The site on this bacterial DUF4365 domain-containing protein mixes aromatic and aliphatic side chains with acids, bases and exposed backbone. A binder has to cover the greasy parts without leaving the polar groups among them buried and unpaired.

Target sequence: MTTQPIIESGMTFGPYPESQCFHIEASNCYAAIQRHVRMAEFLLLRTNKNKTQTLWIVEAKSSTPRPENESKFDDFIAGIQEKLINAFSLGWASCLRRHPDAEKELPDAYKKINLSQTDVKFILVIKDHHEAWLAPVNDALRVALRSTVKCWGFAPTSVAVLNDTLAQRYGLILPEQGHAALNQTDP

The starting binder has two helices and a C-terminal tail: QRDSSSSEEESEEALEGLEQMAEALARRRKQSGGDGDDEERIEKELEELYEKLAAFILQEDEYEQ

Predicted complex (target, then binder):
Amino acid sequence: MTTQPIIESGMTFGPYPESQCFHIEASNCYAAIQRHVRMAEFLLLRTNKNKTQTLWIVEAKSSTPRPENESKFDDFIAGIQEKLINAFSLGWASCLRRHPDAEKELPDAYKKINLSQTDVKFILVIKDHHEAWLAPVNDALRVALRSTVKCWGFAPTSVAVLNDTLAQRYGLILPEQGHAALNQTDP
Amino acid sequence: QRDSSSSEEESEEALEGLEQMAEALARRRKQSGGDGDDEERIEKELEELYEKLAAFILQEDEYEQ
């Protein structure tokens, strides 16, 4: 079974296998605590070639302030950082069953997750952003998240900023489907 | 293991190096000031560099799902 596509910021994410995608922003786990808690869009638990797992935490935006507008750019980065960290925190806490609705709402793969061996990627996808200008956003977000990445022992390659084209290349936005899903992720 | 700690430092340095190269190319694009052929060439170099950066960050997580 696959999820319904998640439409955010003018982009259509997925669909994904239901066992792997936690639409955390729409969850009852989030709804119960949402006052004063900003939240990223969804979590996607992916299996690497070596059979280890990586948890992708995804935020989507339709635009960014220019980096030269330092005040607005810094506020934008801080907001993304807050959403990504909160989504990571709630997702991890839900996997630990710290929330009453977690057992009911967690996708199946999350119920069996080995948290001590699961890496994390913090992902921002920006609609229609020119690829040549993604690097300044990526650097700022990587710096903002550096202490979290170090404290949790995640790899330094745990932060990526993508546009729609790169998001499609790396499997977050699937190509428009015909009648058959012949090229969907087979092992 | 000391090698795994050294490998993390090497990865972080490589990531910083790629980002510094992207910043330098962006400065060169500004300095080329209105030369359309140079701006397009530098923009293409920035695109290629960022594709390498994205691959470096995400390569271990191939989309096999």

All structures and binding outcomes here are computer predictions, not measurements. Each variant makes its swaps in the running best binder, initially the starting design, and is compared with it.

## Variant 1: positions 8, 50 and 61

With E8D, Y50W and D61Y, predicted affinity falls sharply. No reliable complex emerges, so the new contacts are unknown. The binder's Y50 lies among the target's L134, A135 and L166 and hydrogen-bonds to N138 and the V161 backbone. Tryptophan is bulkier and lacks the hydroxyl, a plausible cost, though D61Y also gives up a salt bridge to target K121.

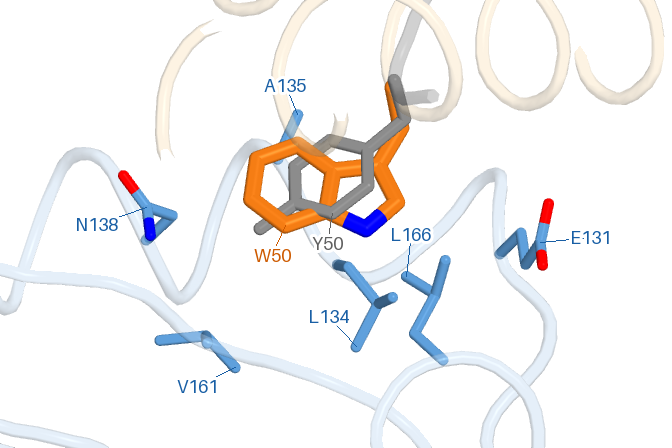
Y50W, with the old side chain in gray, the new one in orange, and target residues including L134, N138 and V161 in blue. In every panel, a dashed line is a polar contact in that particular model; only those that persist from model to model count as bonds in the text.

## Variant 2: positions 57 and 61

I57L with D61F ranks lower. Binder I57 rests against target T157, with its backbone hydrogen-bonded to K121. Leucine changes the side chain's branching, while phenylalanine cannot keep D61's salt bridge. The complex is too uncertain to separate these effects.

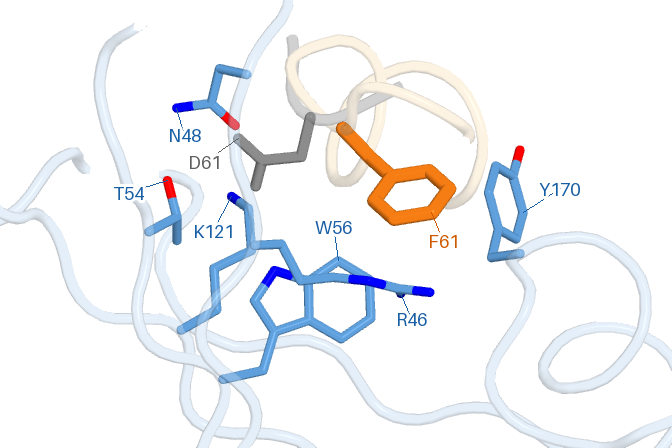
D61F with target R46, T54, W56 and K121.

## Variant 3: positions 15 and 43

L15Y and E43G together are predicted to impair binding, and no dependable pose results. Tyrosine may be too large where L15 meets target R142. Glycine removes the side chain with which E43 engages target H130, and it also tends to weaken helices.

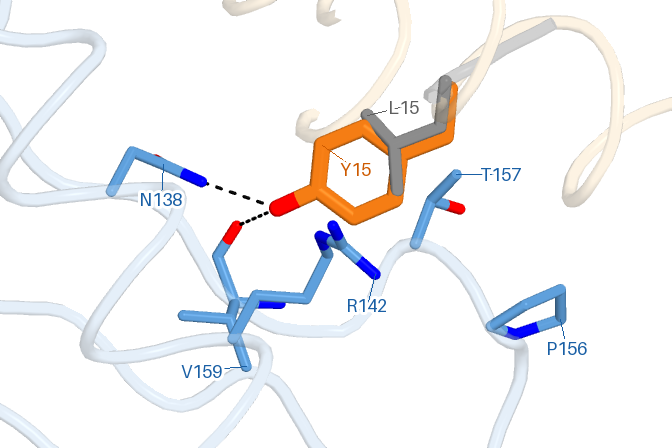
L15Y with target R142, P156 and T157.

## Variant 4: positions 22, 54 and 62

A22I, A54D and E62L rank far lower. The binder's A22 and E62 only graze the target, whereas A54 sits against target Y170. A charge forced against that ring is the likeliest problem, but this is an inference without a trustworthy structure.

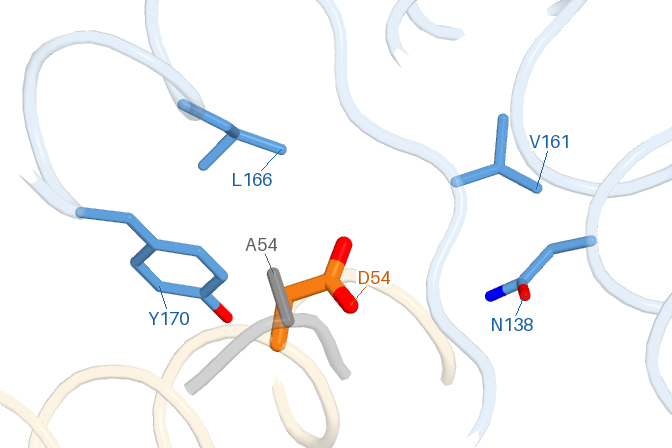
A54D with target V161, L166 and Y170.

## Variant 5: positions 47 and 56

Predicted affinity falls with E47F and F56Q. Binder E47 hydrogen-bonds to target H130, which a phenyl side chain cannot do, and F56 offers target T157 a nonpolar face that glutamine lacks. Either loss could matter, and the model cannot place the variant with confidence.

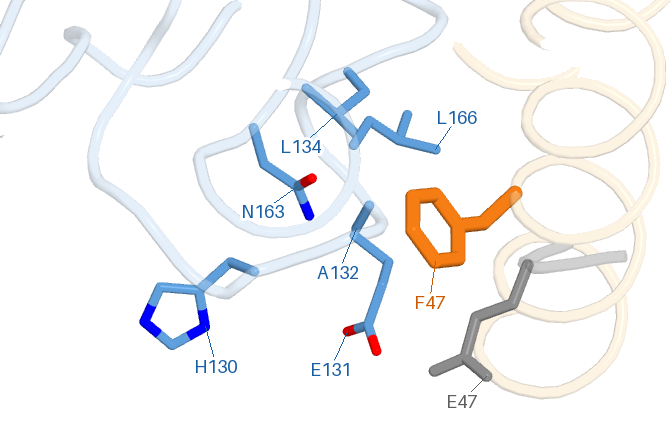
E47F with target H130, E131 and A132.

## Variant 6: positions 11 and 60

S11Q with E60G ranks higher and becomes the running best. Serine only brushes target P156, while the longer glutamine lies across both P156 and T157. Position 60 goes from marginal contact to nothing steady. Elsewhere, binder E8 settles against P156 and Y50 against target V161. The added coverage may explain the gain, although a more flexible tail could also contribute.

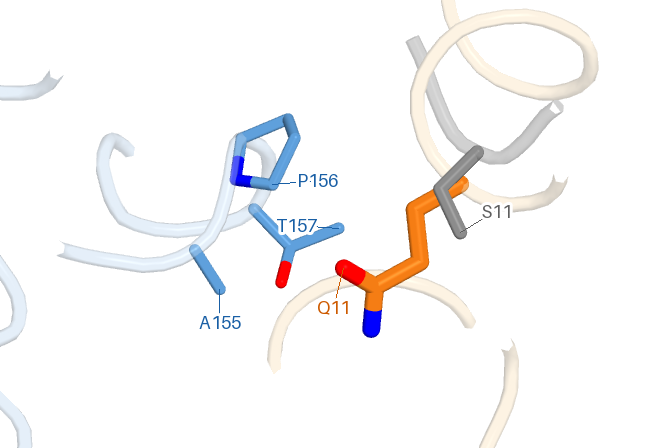
S11Q with target A155, P156 and T157.

## Variant 7: positions 57 and 61

The pair I57Y and D61L is predicted to impair binding. The binder repositions: Y57 leaves target T157, V159 and A160 for N138 and R142, and L61 trades the K121 salt bridge for the hydrophobic patch of W56, A160, L162 and Y170. Binder R29 and L46 lose target W133 and A132, respectively. The new packing apparently fails to repay what the move disrupts.

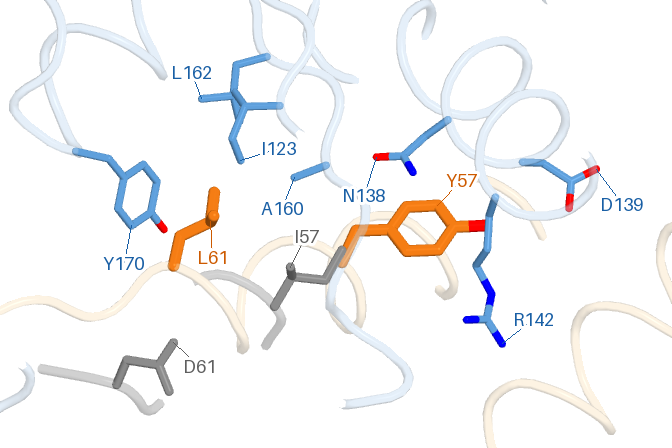
I57Y and D61L with target N138, R142, L162 and Y170.

## Variant 8: positions 12, 50 and 56

Combining E12D, Y50F and F56Q makes predicted affinity fall steeply, leaving no credible pose. Phenylalanine keeps Y50's ring but removes the hydroxyl available to target N138 and the V161 backbone. That suggests the hydroxyl matters, though the other swaps may disturb contacts with target P156 and T157.

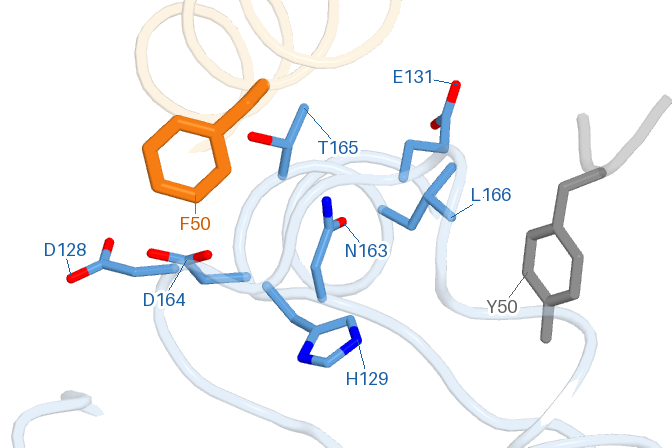
Y50F, with the variant laid onto the earlier design's pose, shown with target E131, N163 and L166.

## Variant 9: positions 51, 61 and 64

E51H, D61N and E64L rank lower. H51 replaces a like-charge approach to target E131 with a hydrogen bond, which looks favorable. However, N61 exchanges the K121 salt bridge for a hydrogen bond to target T54, and L64 loses E64's hold on target T47, N48 and K49. The losses in the tail may outweigh the relief near E131.

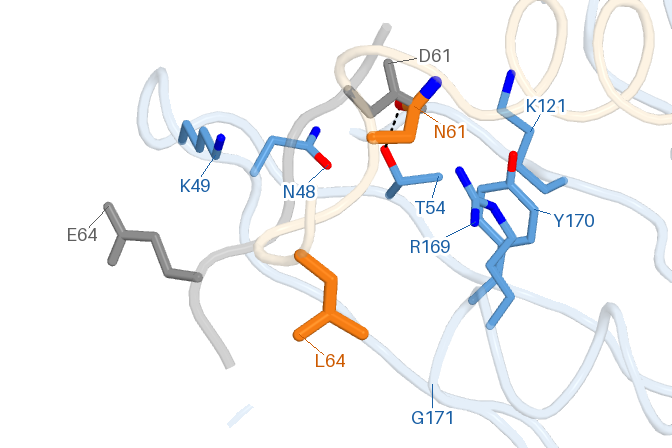
D61N and E64L with target N48, K49, T54 and K121.

## Variant 10: positions 12 and 55

Predicted affinity falls with E12D and A55M. Position 12 still touches target P156, and position 55 keeps its backbone hydrogen bond to target Y170. Binder E23 now approaches the similarly charged target D139, but the contacts otherwise do little to explain the result.

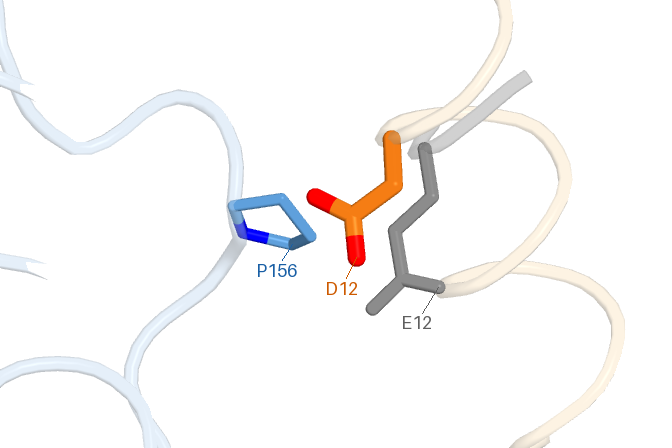
E12D with target P156.

## Variant 11: positions 47, 50 and 64

E47L, Y50V and E64D are predicted to impair binding severely. Valine has neither the reach nor the hydroxyl of Y50, and leucine cannot reproduce E47's hydrogen bond to target H130. An underfilled Y50 pocket is a reasonable suspect, but no reliable pose is available to confirm it.

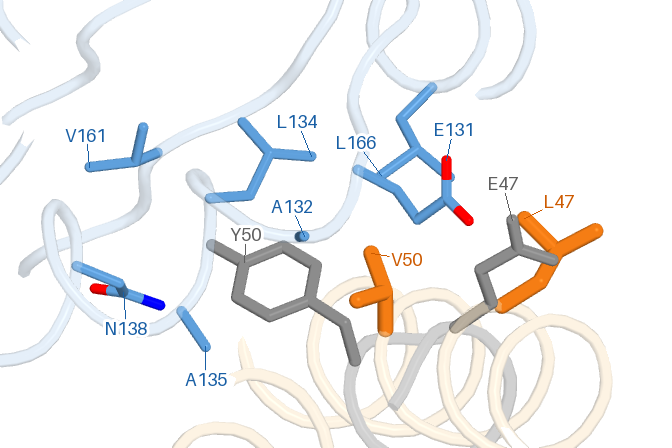
Y50V and E47L with target E131, A132, L134, N138 and V161.

## Variant 12: positions 29, 53 and 59

The variant carrying R29M, L53S and Q59V ranks much lower, and its placement is unresolved. Binder R29 leans on target W133 and Q59 on target Y170, so both contacts are at risk. L53 hardly reaches the target, but replacing it with serine might loosen the binder's own fold.

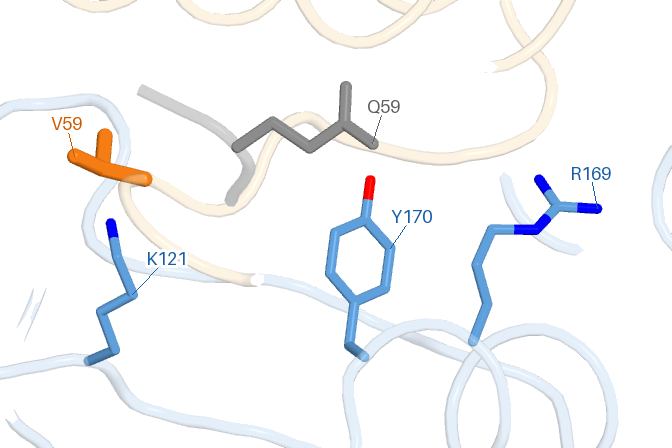
Q59V with target K121, R169 and Y170.

## Variant 13: positions 43, 58 and 62

With E43D, L58A and E62Y comes a large fall in predicted affinity. Binder L58 fills the patch formed by target W56, A160, L162 and Y170, and alanine would leave much of it uncovered. The other swaps alter residues touching target W133 and K49. With no convincing complex, the cause stays uncertain.

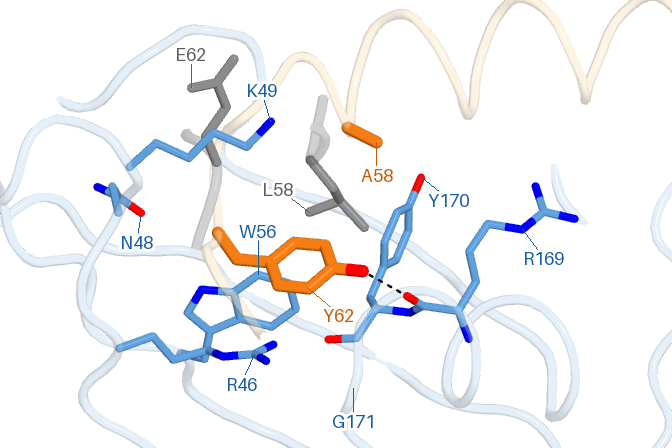
E62Y and L58A with target K49, W56 and Y170.

## Variant 14: positions 11, 50 and 64

Q11I, Y50M and E64W rank lower. Methionine still touches target L134, A135 and N138, but loses V161, L166 and the tyrosine's hydrogen bonds. I11 lets go of target P156, and W64 retains only K49. Binder L18 and A22 gain contact with target A135, apparently without compensating. As with the earlier replacements of Y50, hydrophobic character alone seems insufficient.

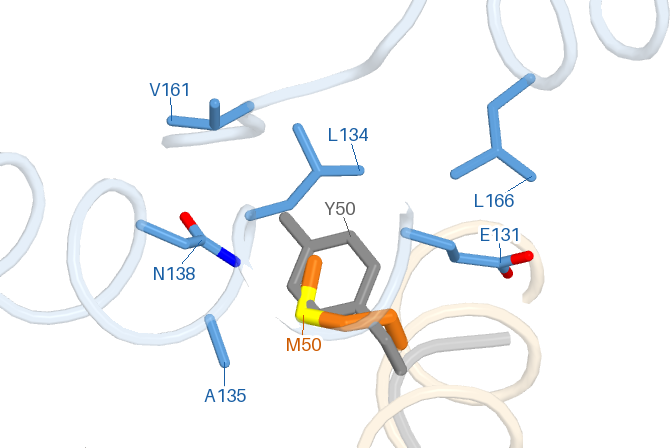
Y50M with target L134, A135, N138, V161 and L166.

## Variant 15: positions 43 and 63

E43Y plus Y63S is predicted to impair binding and gives no firm pose. In the running best, Y63 lies against target R46 and W56 and hydrogen-bonds to the latter, a span serine is probably too short to cover. Tyrosine at 43 could also crowd target W133.

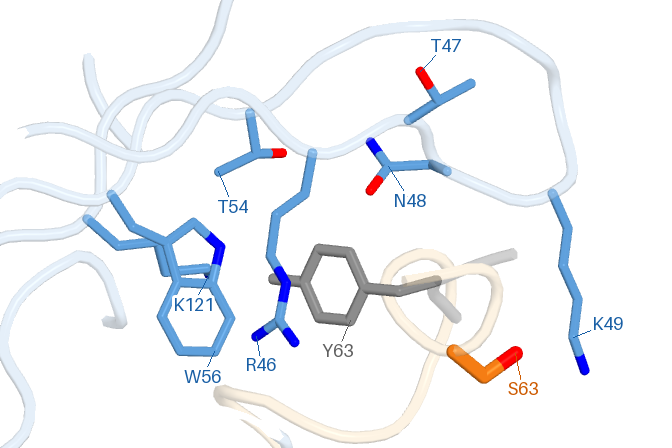
Y63S with target R46, T54 and W56.

## Variant 16: positions 29, 47 and 61

Predicted affinity rises with R29Y, E47S and D61F, and this variant becomes the running best. The binder sits somewhat differently. Y29 keeps the contact with target W133, while S47 exchanges the hydrogen bond to H130 for one to the A132 backbone and removes an acid from beside E131. F61 gives up the K121 salt bridge, escapes the like charge of D119 and nestles against target R46, T54 and W56. D61F also appears in lower-ranked variant 2, so its value may depend on the surrounding sequence.

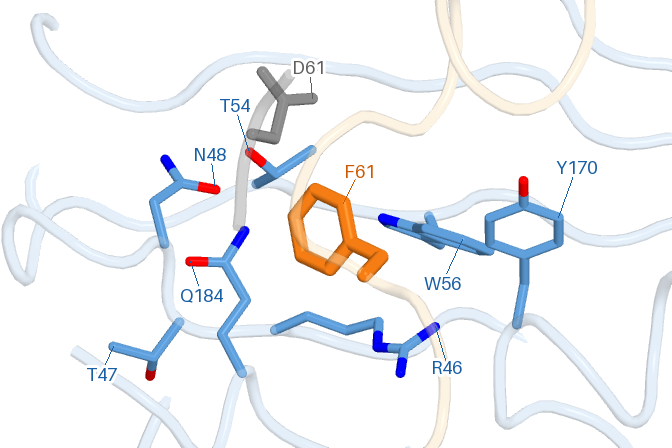
D61F, with the old binder laid onto the new pose, shown with target R46, T54 and W56.

## Variant 17: positions 26 and 46

A26S and L46I rank far lower, despite being conservative swaps. Isoleucine keeps target A132 but loses W133, and serine loses alanine's faint contact with the same ring. Farther away, binder Q11, A54 and L58 lose target T157, Y170 and K121, respectively. A poorer fit around W133 may be unsettling the whole interface.

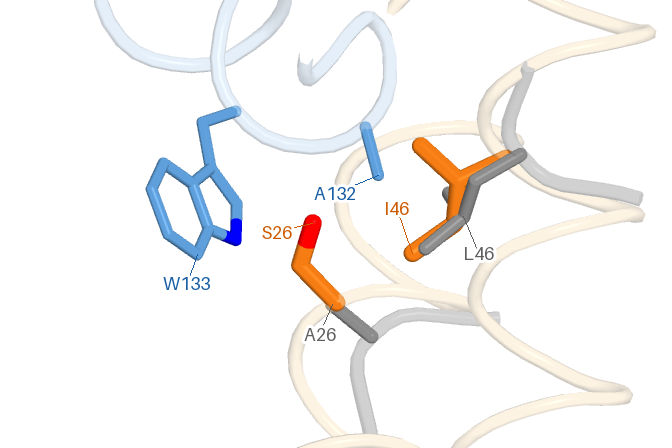
L46I and A26S with target A132 and W133.

## Variant 18: positions 22 and 46

A22I with L46M is predicted to improve binding and is carried forward. I22 makes full contact with target A135, which alanine barely reaches, and flexible M46 keeps both A132 and W133. Binder A26 and E43 now also engage W133, while Y50 loses target E131. Closer packing here is a plausible explanation, though neither swap is isolated. The gain also suggests that A22I alone does not account for variant 4.

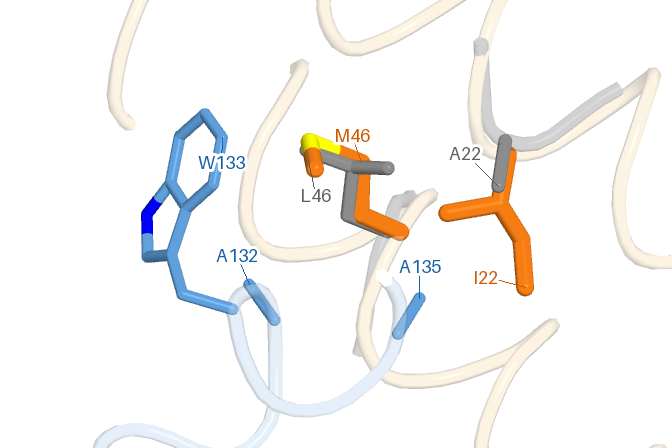
L46M and A22I with target A132, W133 and A135.

## What the target wants

The best design overall is variant 18, which carries S11Q, A22I, R29Y, L46M, E47S, E60G and D61F. It ranks far higher than the start and has a confidently predicted interface.

Final sequence: QRDSSSSEEEQEEALEGLEQMIEALARRYKQSGGDGDDEERIEKEMSELYEKLAAFILQGFEYEQ

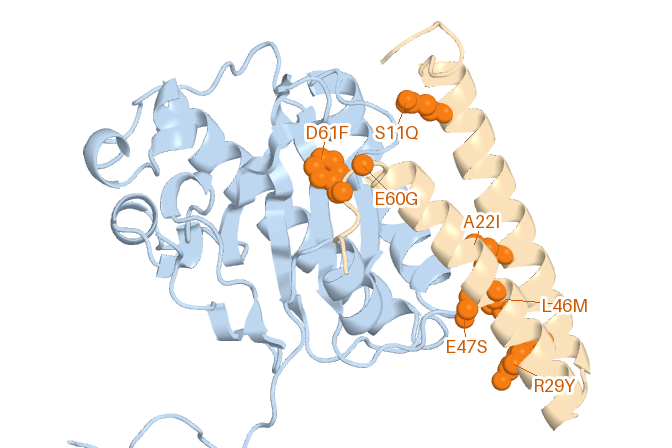
The whole final complex, with the target in pale blue, the binder in pale orange and side chains that differ from the start as orange spheres.

Because every variant combines swaps, preferences at single positions are inferences. The predictions favor tyrosine at binder position 50, where it supplies both packing and hydrogen bonds to target N138 and the V161 backbone. They also favor a leucine-sized hydrophobe at 58 for the patch between target W56 and Y170, and a small nonpolar residue at 54.

Around target A132, W133 and A135, the preferred combination is I22, A26, Y29 and M46, with a small polar S47 reaching the backbone. Binder Q11, L15, F56 and I57 cover target P156 and T157 between them, while E12, E19 and E51 supply acids for target R142 and R169. In the tail, aromatic F61 and Y63 extend the interface.

The predictions argue against replacing Y50, shrinking L58, placing charge at 54, putting bulky hydrophobes at 47, or combining a β-branched residue at 46 with a polar one at 26 beside target W133.